# Substitutions in a minibinder against an ECF sigma factor

The target is an RNA polymerase sigma-70 factor of the ECF subfamily, from Bacteroidota, possibly one domain of it: MEKEFLQTINEHQGIIGKVCRMYCTEQADAEDLFQEIVLQLWKAWPRFNRQSKVSTWLYRISLNTAITGFRRSRTRPVFRPLGFDQDNYAEPPPQRMDLQYAPELQQAISTLNKFDKSLLLLYLDDKPYSEIAEILGLSVSNVGVKINRIKKRLKEILQP

The starting design is a 64-residue minibinder: MDRKKARLISWYLRGHRALEEAYEEGGLSDKELRELKKQLNEAYYRGFERLEREEREEEERERQ

Structure prediction before any mutation:
């Protein structure tokens, strides 16, 4: 169970990164969101029955976590695994998440509510509207209406 | 306990991503990448086993 979970999430962790990029502008916030997404995935894993694609399941949980607006204590210490072998010293290099969109797009993203960010994320990821509808629990027609509204708003912001 | 496991898993996932990026940028040989991934995996499993043991010990105290 734990081993299969780890392999599955590792193969698809790019989804988690995309969600962090859409919802966070600061590294500390992105690290907190990443950890919270992993927690929710871990808690949901025993009941995942494979009736949906892994990517759909991951998007659903990751986006719901981001939309819910997780804010835990920022004073949490940097975690080092208790079993890490300090004598081998070969620690992984430090990693920062890529949180940048082009400046104009970043400004436009900042004007969207949390649910509209989820629509924009999936649209920018080139998901067909039927898949966006499945992930977000909307009708395909609702996806179309909402995405058109977002595109109109973005066009207004990006006009010179 | 679940939160401690999630933190360990998060550390592990980000560690693997960091090693892959260093390799893609030319900072690691094929051999170095494999060895560091092995070390990361071993550290992860030791940490996870400890958390599992702590959980079992906590449950046993609650059953007394």
């Amino acid at each position: 169970m734990e081993k299969e979970f780890l392999q599955t999430i590792n193969e698809h962790q790019g989804i988690i990164g995309k969600v962090c990029r859409m919802y966070c502008t600061e590294q500390a916030d992105a690290e907190d969101l990443f950890q919270e997404i992993v927690l929710q995935l871990w808690k949901a894993w025993p009941r995942f029955n494979r009736q949906s694609k892994v990517s759909t399941w991951l998007y659903r949980i990751s986006l719901n976590t981001a939309i819910t607006g997780f804010r835990r204590s920022r004073t949490r210490p940097v975690f080092r695994p208790l079993g890490f072998d300090q004598d081998n010293y070969a620690e992984p290099p430090p990693q920062r998440m890529d949180l940048q969109y082009a400046p104009e797009l970043q400004q436009a993203i900042s004007t969207l509510n949390k649910f509209d960010k989820s629509l924009l994320l999936l649209y920018l990821d080139d998901k067909p509207y039927s898949e966006i509808a499945e992930i977000l629990g909307l009708s395909v027609s609702n996806v179309g209406v909402k995405i058109n509204r977002i595109k109109k708003r973005l066009k207004e912001i990006l006009q010179p | 306990m679940d939160r401690k496991k999630a933190r360990l898993i998060s550390w592990y996932l980000r560690g693997h991503r960091a090693l892959e990026e260093a390799y893609e940028e030319g900072g690691l040989s094929d051999k170095e990448l494999r060895e560091l991934k092995k070390q990361l995996n071993e550290a992860y499993y030791r940490g996870f086993e400890r958390l599992e043991r702590e959980e079992r010990e906590e449950e046993e105290r609650e059953r007394q």

The site combines a helical surface of the target with a proline-rich loop. Binder helix 1 lays Ala6, Ile9 and Leu13 along a hydrophobic patch that includes target Phe5, Leu6, Phe34, Val38, Leu39 and Trp42. Target Glu31, Gln35 and Glu36 border the patch, and binder helix 2 reaches target Glu2 and the loop.

None of these binders has been made or assayed, and both the structures and the binding effects are computed. Each mutant is built on, and compared with, the incumbent, meaning the best design so far. Residues belong to the binder unless marked as the target's.

## 1. Q39E

The Q39E substitution is predicted to hurt binding, so the starting design remains the incumbent. Gln39, on helix 2, only grazes target Asn88 and Ala90, and glutamate finds no lasting partner. Elsewhere, Arg14 loses its hydrogen bond to the backbone of target Gln95 and Ala18 leaves target Pro93, suggesting that the new charge unsettles the target loop.

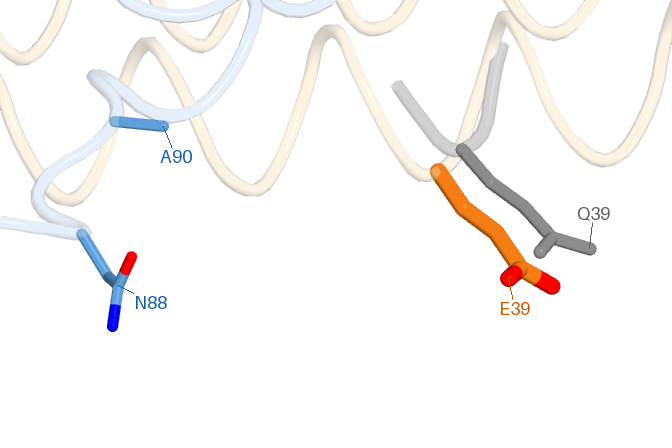
Q39E near target Asn88 and Ala90, with the old side chain in gray, the new one in orange and target residues in blue. Here and below, any dashes link polar atoms that lie close in one sampled model; the text counts only contacts that most of the models share.

## 2. S10T/N41M/F48W

The expectation is that S10T/N41M/F48W strengthens binding, and this mutant becomes the incumbent. On helix 1, Thr10 keeps serine's packing against target Phe34 and Gln35 and adds a hydrogen bond to the latter. On helix 2, Met41 brushes target Leu6, where asparagine had no partner, and Trp48 retains target Glu2 while its larger ring reaches target Trp42. Asp2 and His16 also gain contact with target Lys43 and Asn10, respectively. The benefit cannot be assigned to any one substitution.

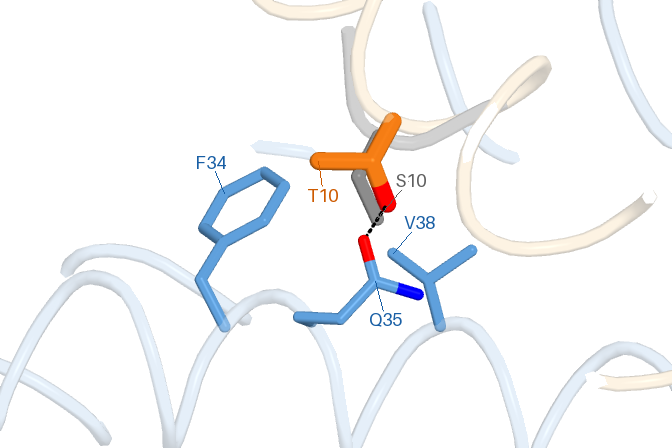
S10T beside target Phe34, Gln35 and Val38.

## 3. K5M

For K5M, the prediction is a regression from the incumbent, and Lys5 stays. Methionine settles against target Trp42, which the helix 1 lysine only skims. Leu13 and Met41 gain some packing too, while Thr10 loses its packing against target Gln35. These mostly added contacts do not explain the decline.

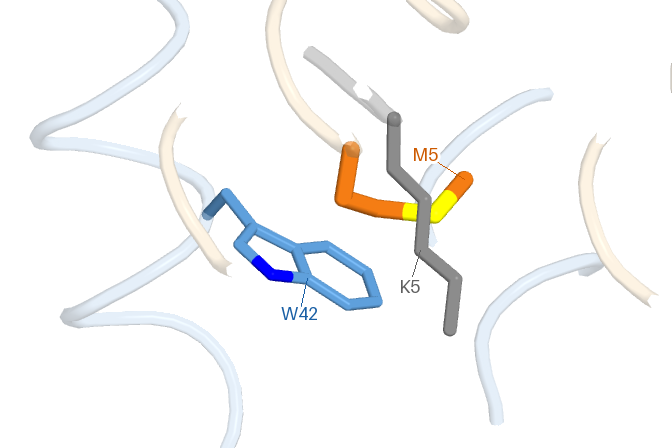
K5M next to target Trp42.

## 4. I9K/E21D/L36A

With I9K/E21D/L36A in place, the binder is predicted to hold the target far more loosely, and the mutant is dropped. It has no reliable bound model. In the incumbent, Ile9 nestles among target Phe5, Leu6, Val38 and Trp42, whereas Glu21 and Leu36 just reach target Gln95 and Ala90. Burying a lysine charge in that hydrophobic pocket is the likeliest cause, though it is not tested alone.

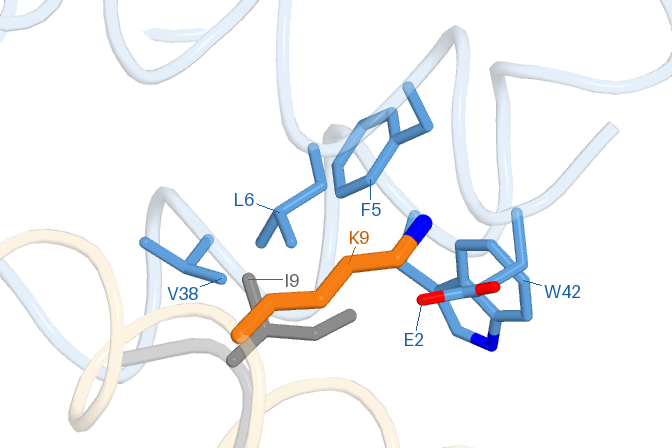
I9K, overlaid on the earlier design's pose, among target Glu2, Phe5, Leu6, Val38 and Trp42.

## 5. Y44E

The Y44E substitution badly hurts computed binding and is discarded. Tyr44, on helix 2, lies against target Glu2 and Leu6 and hydrogen bonds to that glutamate. The mutant cannot be placed with confidence, plausibly because it removes the aromatic surface and sets one negative charge beside another.

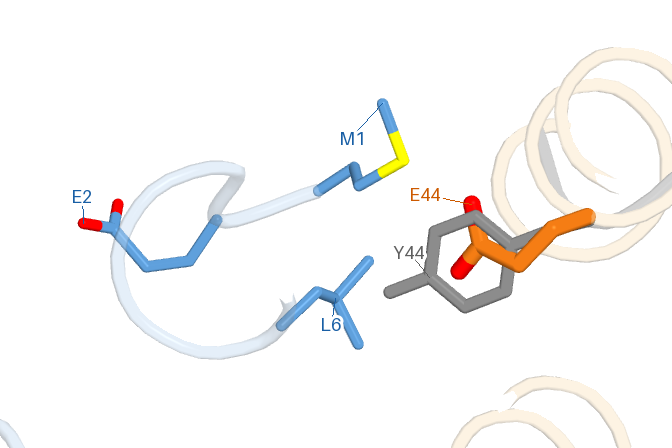
Y44E with target Met1, Glu2 and Leu6.

## 6. Y45D

Y45D is expected to strengthen binding, and it joins the incumbent. Tyr45, on helix 2, rests against target Lys3, and aspartate turns that contact into a salt bridge. Neighbouring Tyr44 now packs against the same lysine. An acid probably suits position 45 because it faces a positive charge, while at position 44 it would face a glutamate and a leucine.

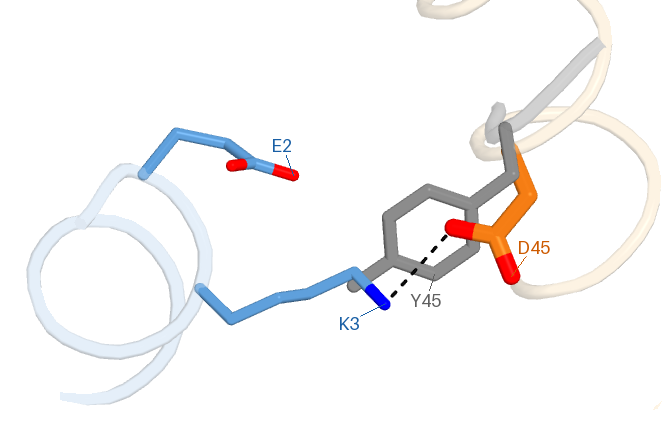
Y45D beside target Glu2 and Lys3.

## 7. D2W/H16N/E42I

D2W/H16N/E42I comes out as a large predicted regression and is not kept. At the start of helix 1, Trp2 still touches target Trp42 and Lys43 but lacks aspartate's hydrogen bond to the former. Asn16 preserves histidine's hydrogen bond to target Asn10 without its packing. Binder position 42 stays clear of the target with either side chain, so the helix 1 losses are the more likely causes.

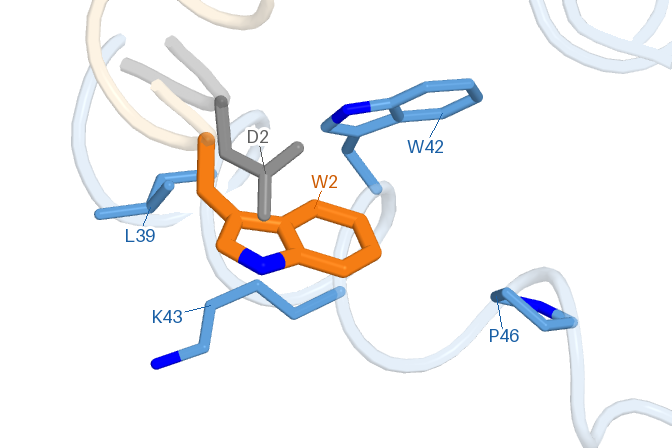
D2W near target Leu39, Trp42, Lys43 and Pro46.

## 8. G27L

Carrying G27L, the binder is modelled to bind about as before, and the incumbent stands. Position 27 lies in the loop between the binder's helices, where neither glycine nor leucine engages the target. Trp11 and Ala43 lose contact with target Phe84, while Arg7 moves away from the like charge of target Arg76, and these effects may offset each other.

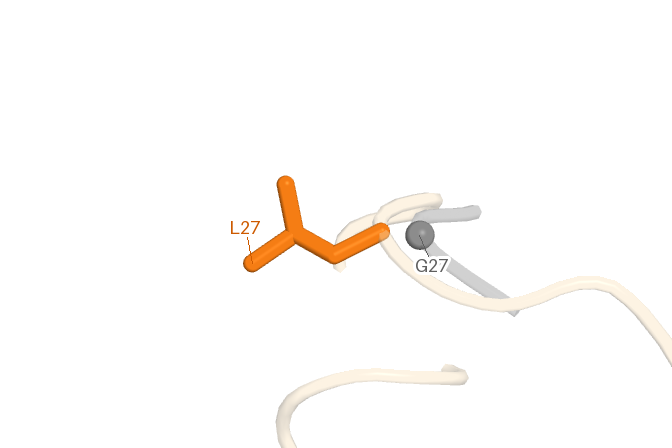
G27L, with no target residue near enough to draw.

## 9. K4M/R14P/E54R

The K4M/R14P/E54R combination is predicted to hurt binding severely and is set aside. Positions 4 and 54 have no stable target contact before or after. Arg14 lightly touches target Glu31 and Phe34, whereas Pro14 meets target Gln95. The backbone hydrogen bonds linking Ala6 to target Gln35 and Leu13 to target Gln13 disappear. Proline lacks the amide hydrogen that a helix relies on, so distortion of helix 1 is a reasonable, though unisolated, explanation.

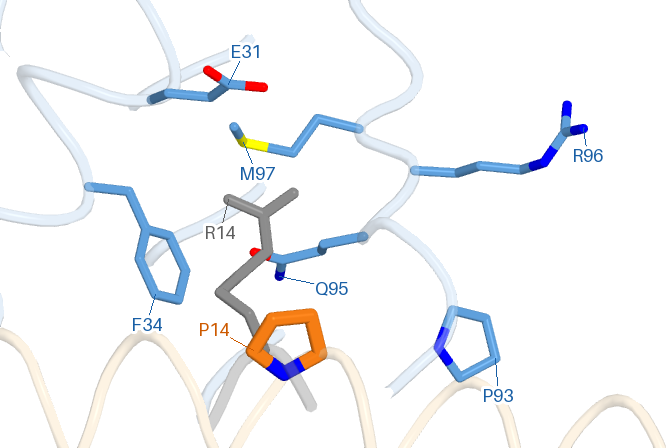
R14P with target Glu31, Phe34, Pro93 and Gln95.

## 10. A6N

The expectation for A6N is much weaker binding, so Ala6 is retained. This helix 1 alanine fits against target Val38 and Leu39 and shares a backbone hydrogen bond with target Gln35. No trustworthy complex emerges with asparagine, which is probably too large and polar for such a close hydrophobic fit.

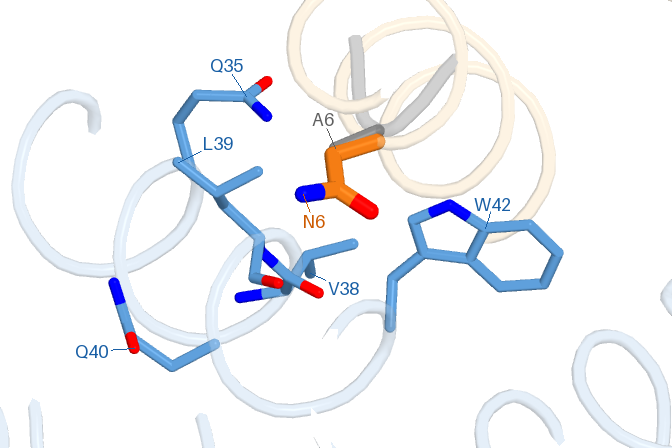
A6N, superimposed on the earlier design's pose, with target Gln35, Val38, Leu39 and Trp42.

## 11. R14H

R14H is a computed improvement on the incumbent and is carried forward. Where arginine only skirts target Glu31 and Phe34, histidine packs against both, hydrogen bonds to the glutamate and contacts target Pro92 and Pro94. Its compact polar ring appears to suit the space between the target's helix and loop.

The binder also shifts. Arg17 gains a hydrogen bond to the backbone of target Pro93, and Arg7 approaches the like charge of target Arg80. Thr10 and Trp11 give up packing against target Gln35 and Pro81, respectively.

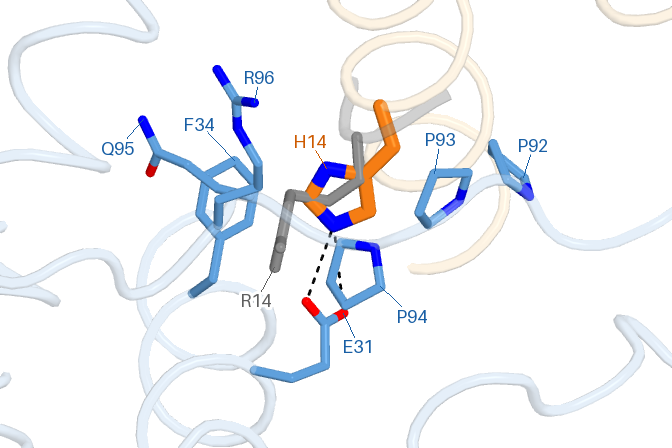
R14H among target Glu31, Phe34 and Pro92 through Arg96.

## 12. I9T

Once I9T is introduced, predicted binding is far looser, and Ile9 stays. The mutant yields no dependable pose. Threonine is branched like isoleucine but smaller and polar, so it probably underfills the pocket of target Phe5, Leu6, Val38 and Trp42. Together with the earlier lysine mutant, this points to a need for hydrophobic bulk here.

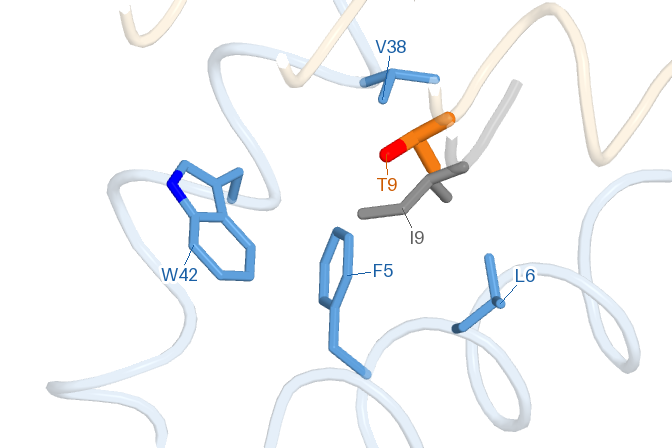
I9T among target Phe5, Leu6, Val38 and Trp42.

## 13. D2V

The D2V substitution hurts modelled binding and is not adopted. Valine contacts target Leu39, abandoning aspartate's packing against target Trp42 and Lys43 and its hydrogen bond to that tryptophan. Leu8, Thr10 and Trp11 gain packing, while His14 loses target Pro94. Both replacements tried at position 2 lack the hydrogen bond, which suggests that an acceptor matters more here than hydrophobic surface.

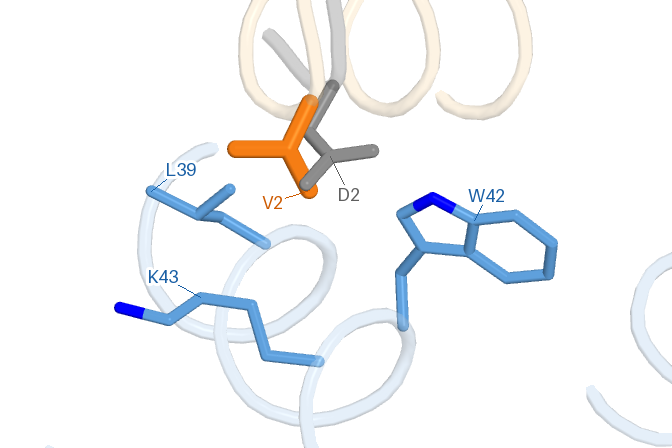
D2V beside target Leu39, Trp42 and Lys43.

## 14. L8K/E25R/A43S

L8K/E25R/A43S is expected to leave binding about unchanged, so the incumbent is kept. On helix 1, Lys8 exchanges leucine's faint contact with target Leu82 and Phe84 for a hydrogen bond to target Asn88, and Arg25 loses glutamate's marginal contact with target Arg96. On helix 2, Ser43 bonds to the backbone of target Asp87, replacing alanine's packing and backbone hydrogen bond with target Tyr89. Arg50 gains a salt bridge to target Asp87. The target loop seems to accept alternative contacts without net gain.

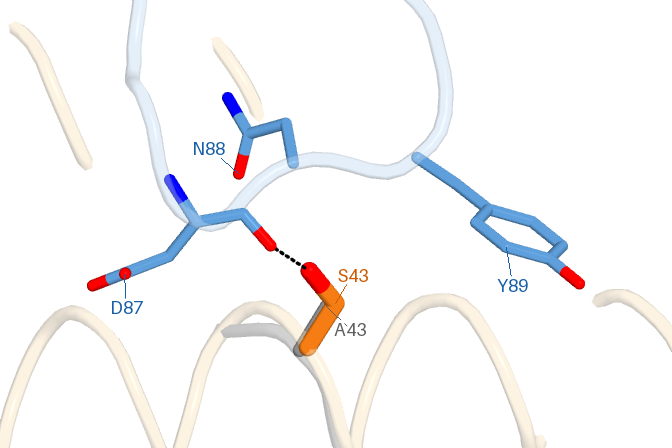
A43S near target Asp87, Asn88 and Tyr89.

## 15. H14Q/H16N/W48F

For H14Q/H16N/W48F, the prediction is a step back from the incumbent, which stays. Gln14 only grazes target Pro92 and Gln95, without histidine's packing or its hydrogen bond to target Glu31. Asn16 still bonds to target Asn10 but no longer packs there, and Phe48 keeps tryptophan's partners, target Glu2 and Trp42. Tyr44 gains contacts while Trp11 and Leu13 lose some. Position 14 changes most, but its share of the decline is uncertain.

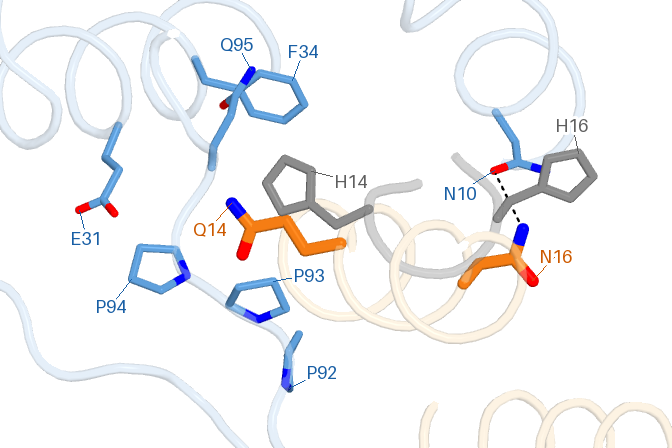
H14Q/H16N with target Asn10, Glu31, Phe34 and Pro92 through Gln95.

## 16. W48H

With W48H, the binder is computed to bind much more loosely, and Trp48 is retained. Histidine hydrogen bonds to target Glu2 but gives up tryptophan's packing against that residue and target Trp42. Lys5 and Tyr44 also engage target Glu2, while Asp2 and His16 lose their hydrogen bonds to target Trp42 and Asn10. The new polar contacts apparently cannot replace a large hydrophobic ring.

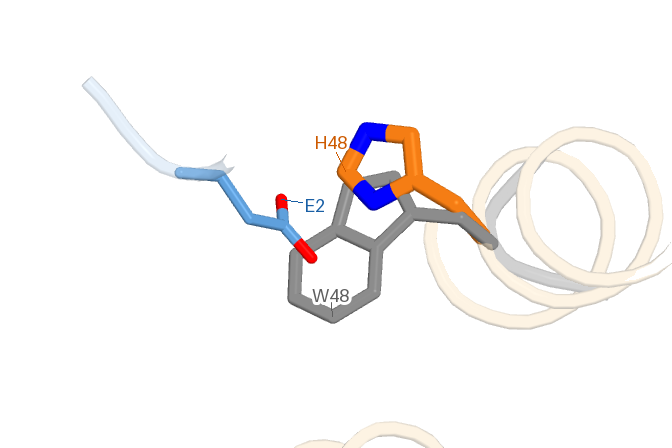
W48H beside target Glu2, with the old binder laid onto the new pose.

## 17. L13Y/R46Y/G47F

The L13Y/R46Y/G47F combination sharply reduces predicted binding and is dropped. Tyr13 keeps leucine's contacts with target Ile9, Asn10 and Phe34, but packing replaces the backbone hydrogen bond to target Gln13. On helix 2, neither new ring engages the target, whereas Arg46 brushes target Asn88 and Tyr89, and Gly47 has a backbone hydrogen bond to the latter. Despite some gains elsewhere, His14 loses its bond to target Glu31. Extra bulk on either helix may disturb the fit.

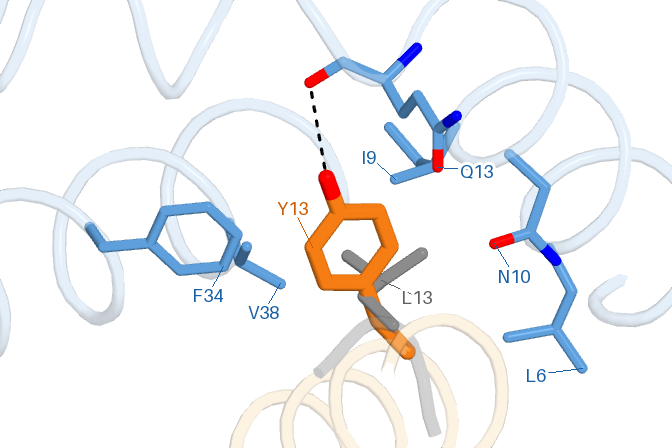
L13Y among target Ile9, Asn10, Gln13 and Phe34.

## 18. T10L/H14F/E25Q

T10L/H14F/E25Q is expected to weaken binding greatly and is not carried forward. Its bound arrangement is too uncertain to interpret. Leucine and phenylalanine cannot reproduce the side-chain hydrogen bonds of Thr10 and His14 to target Gln35 and Glu31, while Glu25 has only a glancing contact with target Arg96 to lose. The two nonpolar replacements are the likelier causes, though neither is isolated.

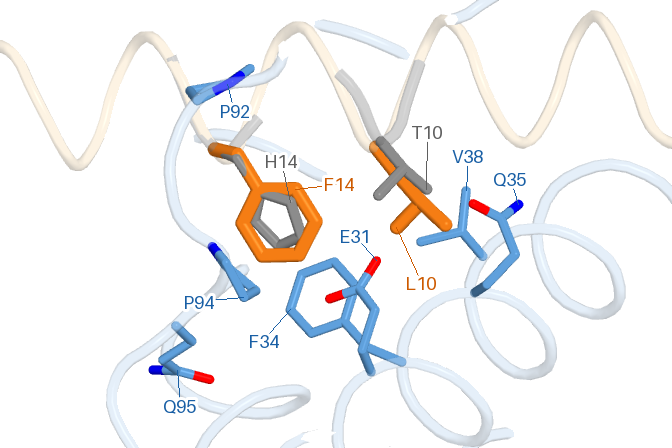
T10L/H14F, overlaid on the earlier design's pose, with target Glu31, Phe34, Gln35, Pro92 and Pro94.

## 19. R3P

R3P shows essentially no predicted change from the incumbent, which keeps Arg3. Proline gives up the salt bridge to target Glu36 and the packing against target Leu39, merely skimming that leucine and target Gln35. Asp2 loses target Lys43, while Arg7 leaves target Arg80 and gains target Leu82. The salt bridge seems dispensable, and proline is generally easier to accommodate in a helix's first turn than in its middle.

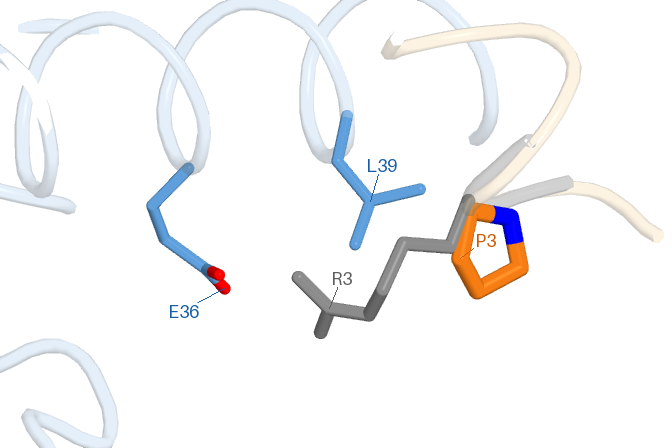
R3P near target Glu36 and Leu39.

## The resulting design

The best design overall carries S10T/R14H/N41M/Y45D/F48W, from mutants 2, 6 and 11. It is predicted to bind far better than the starting design, and its interface is modelled with confidence.

Its sequence is: MDRKKARLITWYLHGHRALEEAYEEGGLSDKELRELKKQLMEAYDRGWERLEREEREEEERERQ

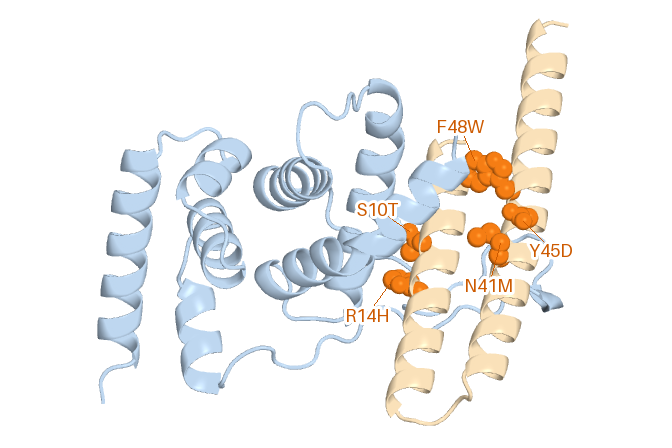
The whole final complex, with the target in pale blue, the binder in pale orange and side chains that differ from the start as orange spheres.

## What this target wants from a binder

The predictions favor a closely fitted hydrophobic stripe on helix 1: a small Ala6 against target Val38 and Leu39, Ile9 in the pocket beside target Trp42, and probably Leu13 against target Phe34. Around it they favor compact hydrogen-bonding side chains, with Asp2 for target Trp42, His14 for target Glu31 and the nearby prolines, and, less certainly, Thr10 and His16 for target Gln35 and Asn10. On helix 2 they favor large aromatic rings at positions 44 and 48, and an acid at 45 facing target Lys3.

They disfavor polar replacements at positions 6 and 9, hydrophobic ones at 2 and 5, glutamate at 39 or 44, and histidine at 48. Combined mutants also caution against proline in the middle of helix 1, nonpolar residues at 10 and 14, and added aromatic bulk at 13, 46 and 47.